# Editing a helical minibinder against sunflower Pentapeptide

A phenylalanine in a loop of the target offers its aromatic ring to an approaching binder, with an aspartate close by and hydrophobic side chains on either side. The target is the protein named Pentapeptide from sunflower (Helianthus annuus), possibly a single domain of it, and the binder has 77 residues in three helices.

Target sequence: MLAAMFSGRHTLCKDSEKCLKGVDFSFASLRKVIFSGANLHHAQFQGADAENTNFQNATLTGCEFTKANLRGALLAGANLRNANLHCSQLCNVDLRSARLEGAKMRKANLKGANLQRACLVGVDLTDTVSNFDS

Starting binder: PSPAALARDLLRGITDEELRPFRSDEDVKALAAEVLDEYRRLVRERGEETAEAEHMFRIIEAALDGFLKRFRRLRAQ

Structure prediction before any mutation:
């Protein structure tokens, strides 16, 4: 039934089953979800519970993570350019080799985060809670 | 179009105004069940019952969980 409703739409993402551009996951429980390699450009995660969620090598450009729980999330190699991580929980997150240029991380909690090889050019770290004092 | 793209387009951009016709959690859950059943049917018809298709099922399920939670927030106002 629903498939017939979409039969005439040109909604194809060229990267097949992993294209999730603009999908709204606000307040969703994502702990069992695997997003590795997914295209999540401008997807919404406001208030989502993404603890230990796998985002390895995902495209998360411009995503909204305001107030999301990302404790222990796997973000190694993820592209988070211009993402909004305001007030998010990033404790013990794996951000190795992540691209964070222009990301907004005001009041984010980065305690125990692994930022080895991450690109932080232009990141807003105002009022973050982290081990990165001074 | 892939089953995932069809489900994604259904869920994308649902606004507070589009949620107003729903009267109860059961209405939203019924929509959710219909979407998930349709996804499994399309995957089966295409012979694409892979680990990747199961991962996508869980993604769609999570998006629908978020949709229900947004609906509940609107009613609580």
């Amino acid at each position: 039934m629903l498939a017939a409703m979409f039969s005439g739409r040109h909604t194809l993402c060229k990267d097949s089953e992993k294209c999730l551009k603009g999908v709204d996951f606000s307040f969703a429980s994502l702990r069992k979800v695997i997003f590795s390699g997914a295209n999540l450009h401008h997807a919404q995660f406001q208030g989502a519970d993404a603890e230990n969620t796998n985002f390895q090598n995902a495209t998360l450009t411009g995503c909204e993570f305001t107030k999301a729980n990302l404790r222990g999330a796997l973000l190694a190699g993820a592209n988070l350019r211009n993402a909004n991580l305001h007030c998010s929980q990033l404790c013990n997150v794996d951000l190795r080799s992540a691209r964070l240029e222009g990301a907004k991380m005001r009041k984010a909690n980065l305690k125990g985060a692994n930022l080895q090889r991450a690109c932080l050019v232009g990141v807003d770290l105002t009022d973050t809670v982290s081990n990165f004092d001074s | 179009p892939s089953p995932a793209a069809l489900a994604r387009d259904l869920l994308r951009g649902i606004t507070d105004e589009e949620l107003r016709p729903f009267r109860s959690d059961e209405d939203v859950k019924a929509l959710a069940a219909e979407v998930l059943d349709e996804y499994r049917r399309l995957v089966r018809e295409r012979g694409e019952e892979t680990a990747e298709a199961e991962h996508m099922f869980r993604i769609i399920e999570a998006a629908l969980d978020g949709f229900l939670k947004r609906f509940r927030r609107l009613r609580a106002q």

Every structure and binding effect here is computed by a model, and none is an experimental finding. Each candidate edits the parent sequence, the best binder so far, and is compared with it.

## L6Q and R8K

In helix 1, Leu6 has no steady target contact, while Arg8 hydrogen-bonds to the backbone of target Cys19 and rests against Cys19 and Leu20. What do glutamine and lysine change?

Prediction: The candidate ranks about level, and the parent stays. Lys8 keeps those contacts and adds target Val23, so another long, positive side chain seems adequate in this setting.

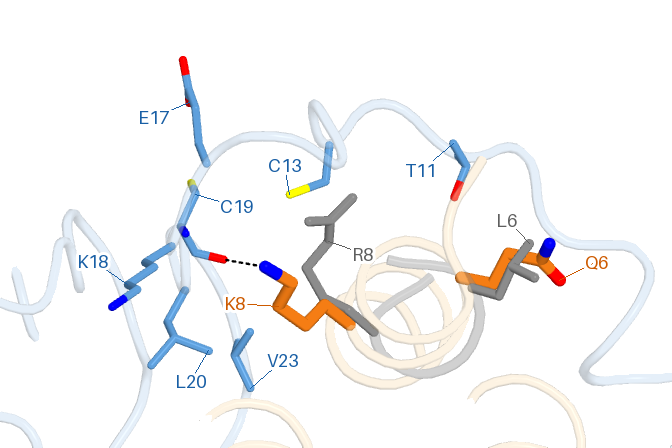
R8K, from the L6Q/R8K candidate, near target Cys19, Leu20 and Val23, with the old side chain gray, the new one orange and target residues blue. Each close-up shows one of several predicted models, with close polar atoms joined by dashes; a bond that most other predictions lack is treated as absent in the text.

## A62V and D65M

In helix 3, Ala62 grazes target Ala28, Ser29, Leu30 and Val33, and Asp65 hydrogen-bonds to the Ser29 backbone. How do larger hydrophobic residues fare?

Prediction: They rank far worse, with no reliable pose. Valine may crowd the loop, and methionine cannot replace aspartate's hydrogen bond, but the effects are not separable.

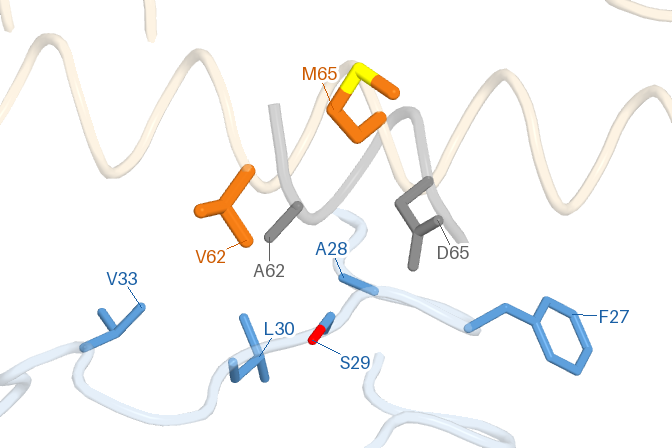
A62V and D65M beside target Phe27, Ala28, Ser29, Leu30 and Val33.

## A62Y

What if only Ala62, lightly touching that same loop, becomes tyrosine?

Prediction: The candidate ranks far lower, and the model finds no convincing complex. Alanine's light contact probably reflects a gap too narrow for a ring.

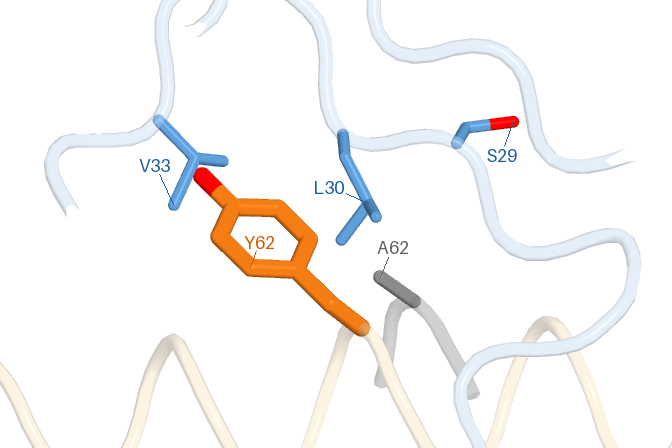
A62Y beside target Ser29, Leu30 and Val33.

## R41T and M56Y

Arg41 in helix 2 makes no lasting target contact, and Met56 in helix 3 lies against target Leu20. What follows from threonine and tyrosine?

Prediction: The pair underperforms in silico. Tyr56 still meets Leu20, and binder His55 gains a hydrogen bond to the backbone of target Ile34, so the contacts leave the drop unexplained.

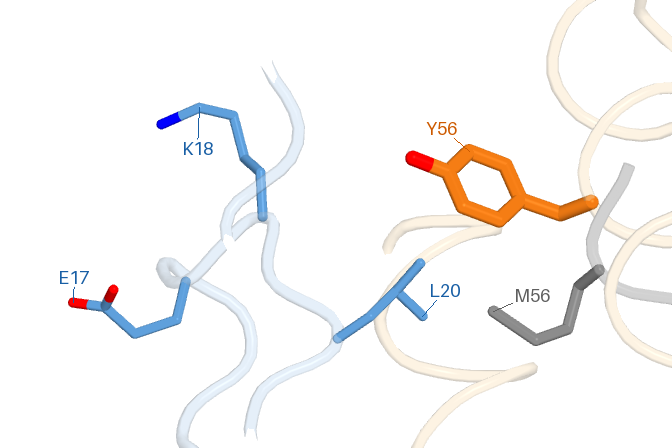
M56Y near target Glu17, Lys18 and Leu20.

## K69L

Lys69 in helix 3 lies against target Phe27 and hydrogen-bonds to its backbone. How does leucine compare?

Prediction: It ranks far worse and yields no dependable pose. A branched hydrocarbon may be a poor match for a spot bordered by polar backbone.

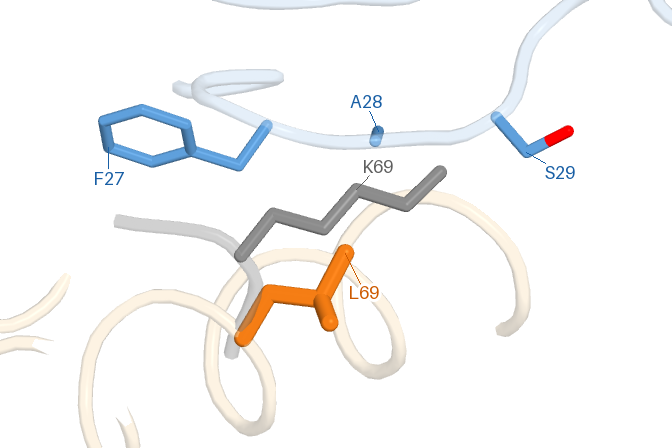
K69L beside target Phe27, Ala28 and Ser29.

## M56Y and K69R

Met56 touches target Leu20, and Lys69 engages target Phe27. What happens with tyrosine and arginine in their places?

Prediction: This candidate ranks lower, although both new residues preserve the old contacts. Tyr56 recurs from an earlier lower-ranked pair, which makes it a suspect without isolating it.

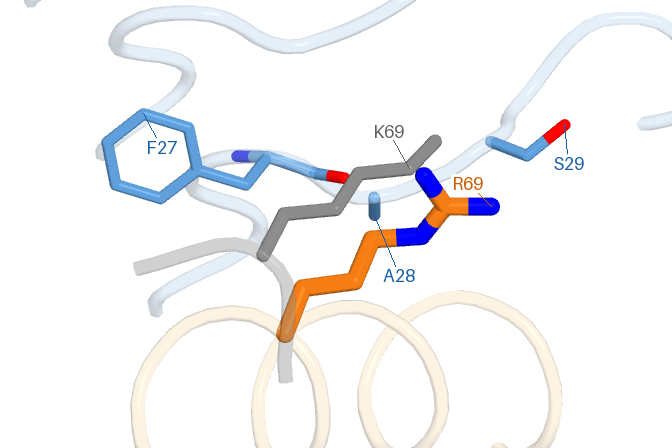
K69R beside target Phe27, Ala28 and Ser29.

## S2E and R73H

Ser2, near the binder's N-terminus, brushes target Glu17, while Arg73 in helix 3 leans on target Phe27. Where do glutamate and histidine leave the design?

Prediction: It ranks worse. Neither new residue holds a steady contact. Histidine may be too short to reach Phe27, and Glu2 may be repelled by Glu17.

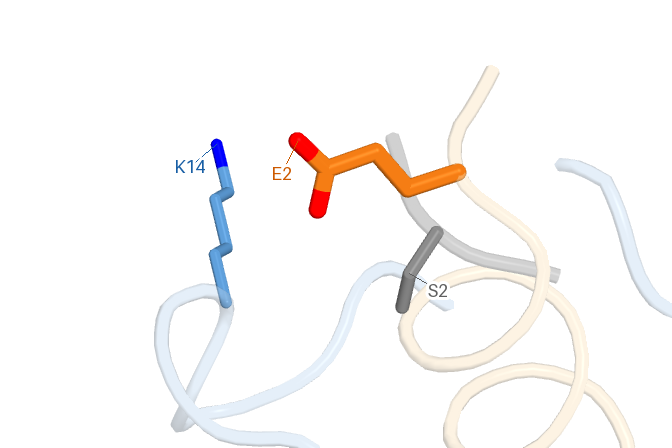
S2E near target Lys14, with the old binder laid onto the new pose.

## E38D and Y39A

In helix 2, Glu38 contacts target Leu2, and Tyr39 has no steady partner on the target. What does shortening both do?

Prediction: The candidate underperforms in silico, and its pose is uncertain. Aspartate may fall short of Leu2, or losing tyrosine may loosen the binder's own fold.

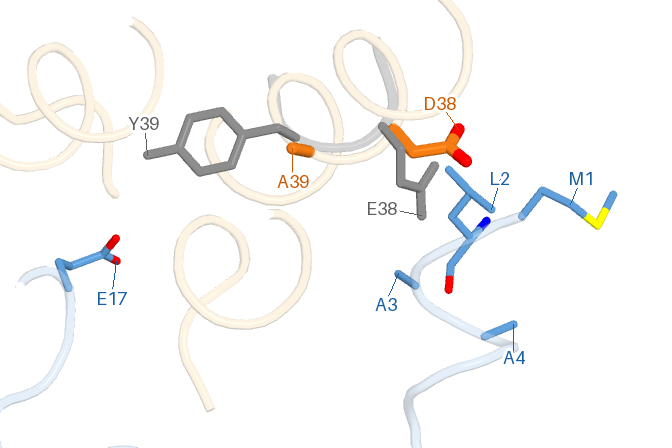
E38D and Y39A, laid onto the parent's pose, near target Met1, Leu2, Ala3, Ala4 and Glu17.

## G13A and P21R

Neither Gly13 in helix 1 nor Pro21 in the following loop steadily touches the target. Do alanine and arginine make a difference?

Prediction: The pair ranks higher and becomes the parent sequence. Ala13 only skims target Arg9, and Arg21 finds no partner. Alanine favors helices more than glycine does, so a steadier helix 1 is plausible, though neither edit is tested alone.

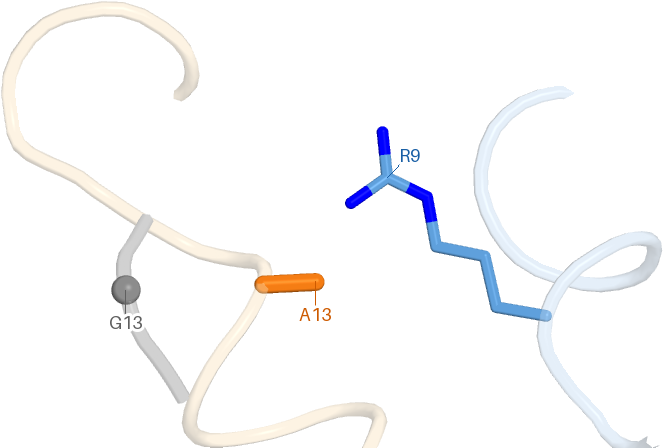
G13A near target Arg9, with the old binder laid onto the new pose.

## R8K and E34M

Arg8 now hydrogen-bonds to the backbones of target Ser16 and Cys19, while Glu34 in helix 2 has no stable contact. How do lysine and methionine perform?

Prediction: Together they rank far lower. Lys8 keeps the Ser16 bond but loses the one to Cys19, and Met34 just reaches target Ala3. Since R8K appeared in a level-ranking candidate earlier, the cost may come from Met34 or from the changed parent.

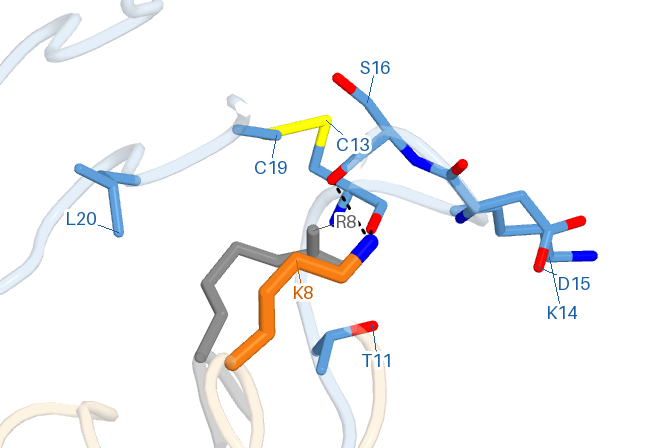
R8K near target Asp15, Ser16, Cys19 and Leu20.

## H55N

His55 in helix 3 sits against target Ile34. What does asparagine do there?

Prediction: It outperforms the parent in silico and is carried forward. Asn55 keeps the contact and hydrogen-bonds to the Ile34 backbone, which its compact amide probably suits. Binder Arg70 gains a bond to the backbone of target Ser26, while the binder's Arg8 loses its bond to Cys19 and its Met56 leaves Leu20.

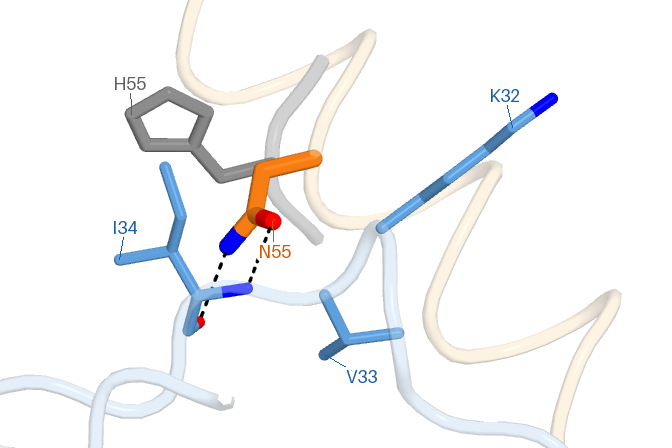
H55N beside target Lys32, Val33 and Ile34.

## L31N and R70E

Leu31 in helix 2 touches target Met5. Arg70 in helix 3 forms a salt bridge with target Asp24, bonds to the Ser26 backbone and lies against Phe27. What comes of asparagine and glutamate?

Prediction: The candidate ranks far worse. Asn31 lets go of Met5, Glu70 retains only Phe27, and binder Arg73 slips off that residue. Reversing the charge beside Asp24 is a likely cause, though the lost leucine may contribute.

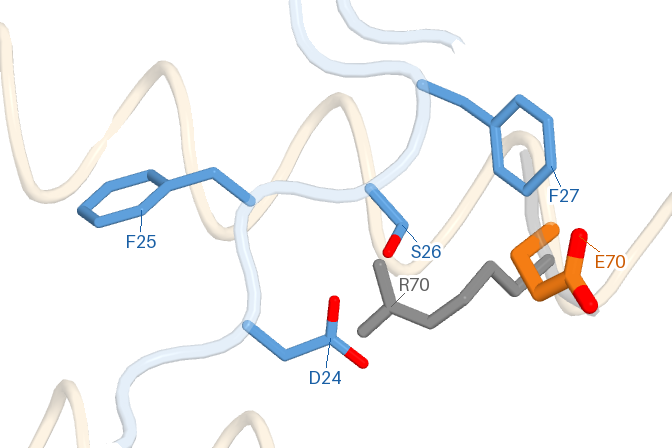
R70E beside target Asp24, Phe25, Ser26 and Phe27.

## L10A

Leu10 in helix 1 rests on target Phe6. How does alanine fare?

Prediction: It ranks lower. Ala10 touches target Met5 instead, suggesting that a methyl group cannot replace leucine's hydrophobic cover of Phe6.

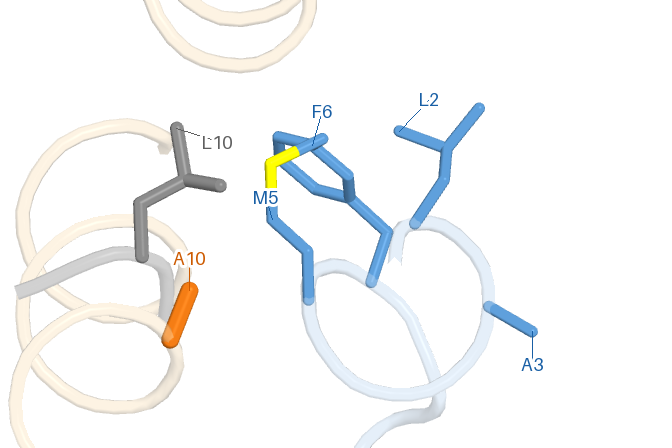
L10A near target Leu2, Ala3, Met5 and Phe6.

## D9N and D16A

In helix 1, Asp9 grazes target Ala3, and Asp16 sits near the like-charged target Asp24. What happens when both lose their charge?

Prediction: The candidate ranks better and takes over as the parent sequence. Asn9 brushes target His10, Ala16 has no steady contact, and binder Thr15 now touches Asp24 and hydrogen-bonds to its backbone. Relieved repulsion could let helix 1 settle there, but the edits share the credit.

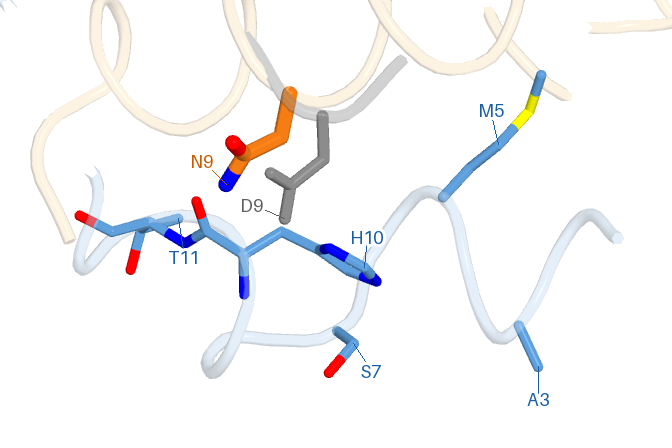
D9N near target Ala3, Met5, Ser7, His10 and Thr11.

## F22D and A62W

Phe22, in a binder loop, lightly contacts target Met1, and Ala62 still skims target Ala28, Ser29, Leu30 and Val33. What about aspartate and tryptophan?

Prediction: They underperform by a wide margin in silico, leaving no trustworthy pose. Crowding by tryptophan would fit the valine and tyrosine results, although Asp22 may add to the loss.

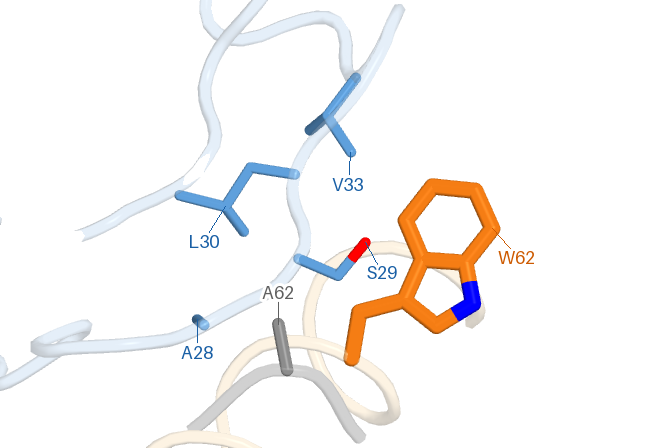
A62W beside target Ala28, Ser29, Leu30 and Val33.

## K69H

In this parent, Lys69 lies against target Phe27 without its earlier hydrogen bond. How does histidine compare?

Prediction: The ranking is essentially unchanged, so lysine stays. His69 only skims Phe27, while binder Leu10 gains target Leu2. Histidine's polarity may explain why it is tolerated where leucine was not, though the parents differ.

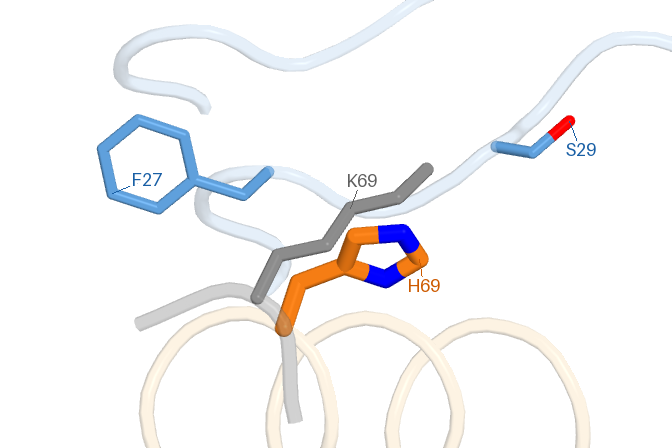
K69H beside target Phe27 and Ser29.

## The resulting design

The best design carries D9N, G13A, D16A, P21R and H55N. It ranks far higher than the start, and its interface is predicted with confidence.

Final binder: PSPAALARNLLRAITAEELRRFRSDEDVKALAAEVLDEYRRLVRERGEETAEAENMFRIIEAALDGFLKRFRRLRAQ

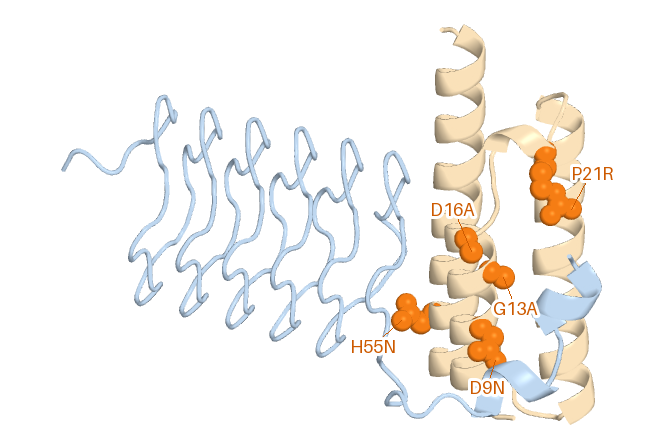
The final complex, with the target pale blue, the binder pale orange and side chains that differ from the start as orange spheres.

## What does this target want from a binder?

The predictions favor long, polar side chains around target Phe27, supplied by binder Lys69, Arg70 and Arg73, with Arg70 also pairing with target Asp24. They favor hydrogen bonds to the target's backbone: Asn55 to Ile34, Asp65 to Ser29, Thr15 to Asp24, and Arg8 to Asp15 and Ser16.

Hydrophobic contact comes from binder Leu10 on target Phe6 and from Ile59 and Ala63 on target Phe25, although those last two are never varied. Alanine at binder position 13 is part of a favored pair.

The predictions argue against enlarging binder Ala62, trimming Leu10 to alanine, or placing leucine at 69. With less certainty, since the edits come in pairs, they also disfavor tyrosine at 56 and negative charge facing target Asp24.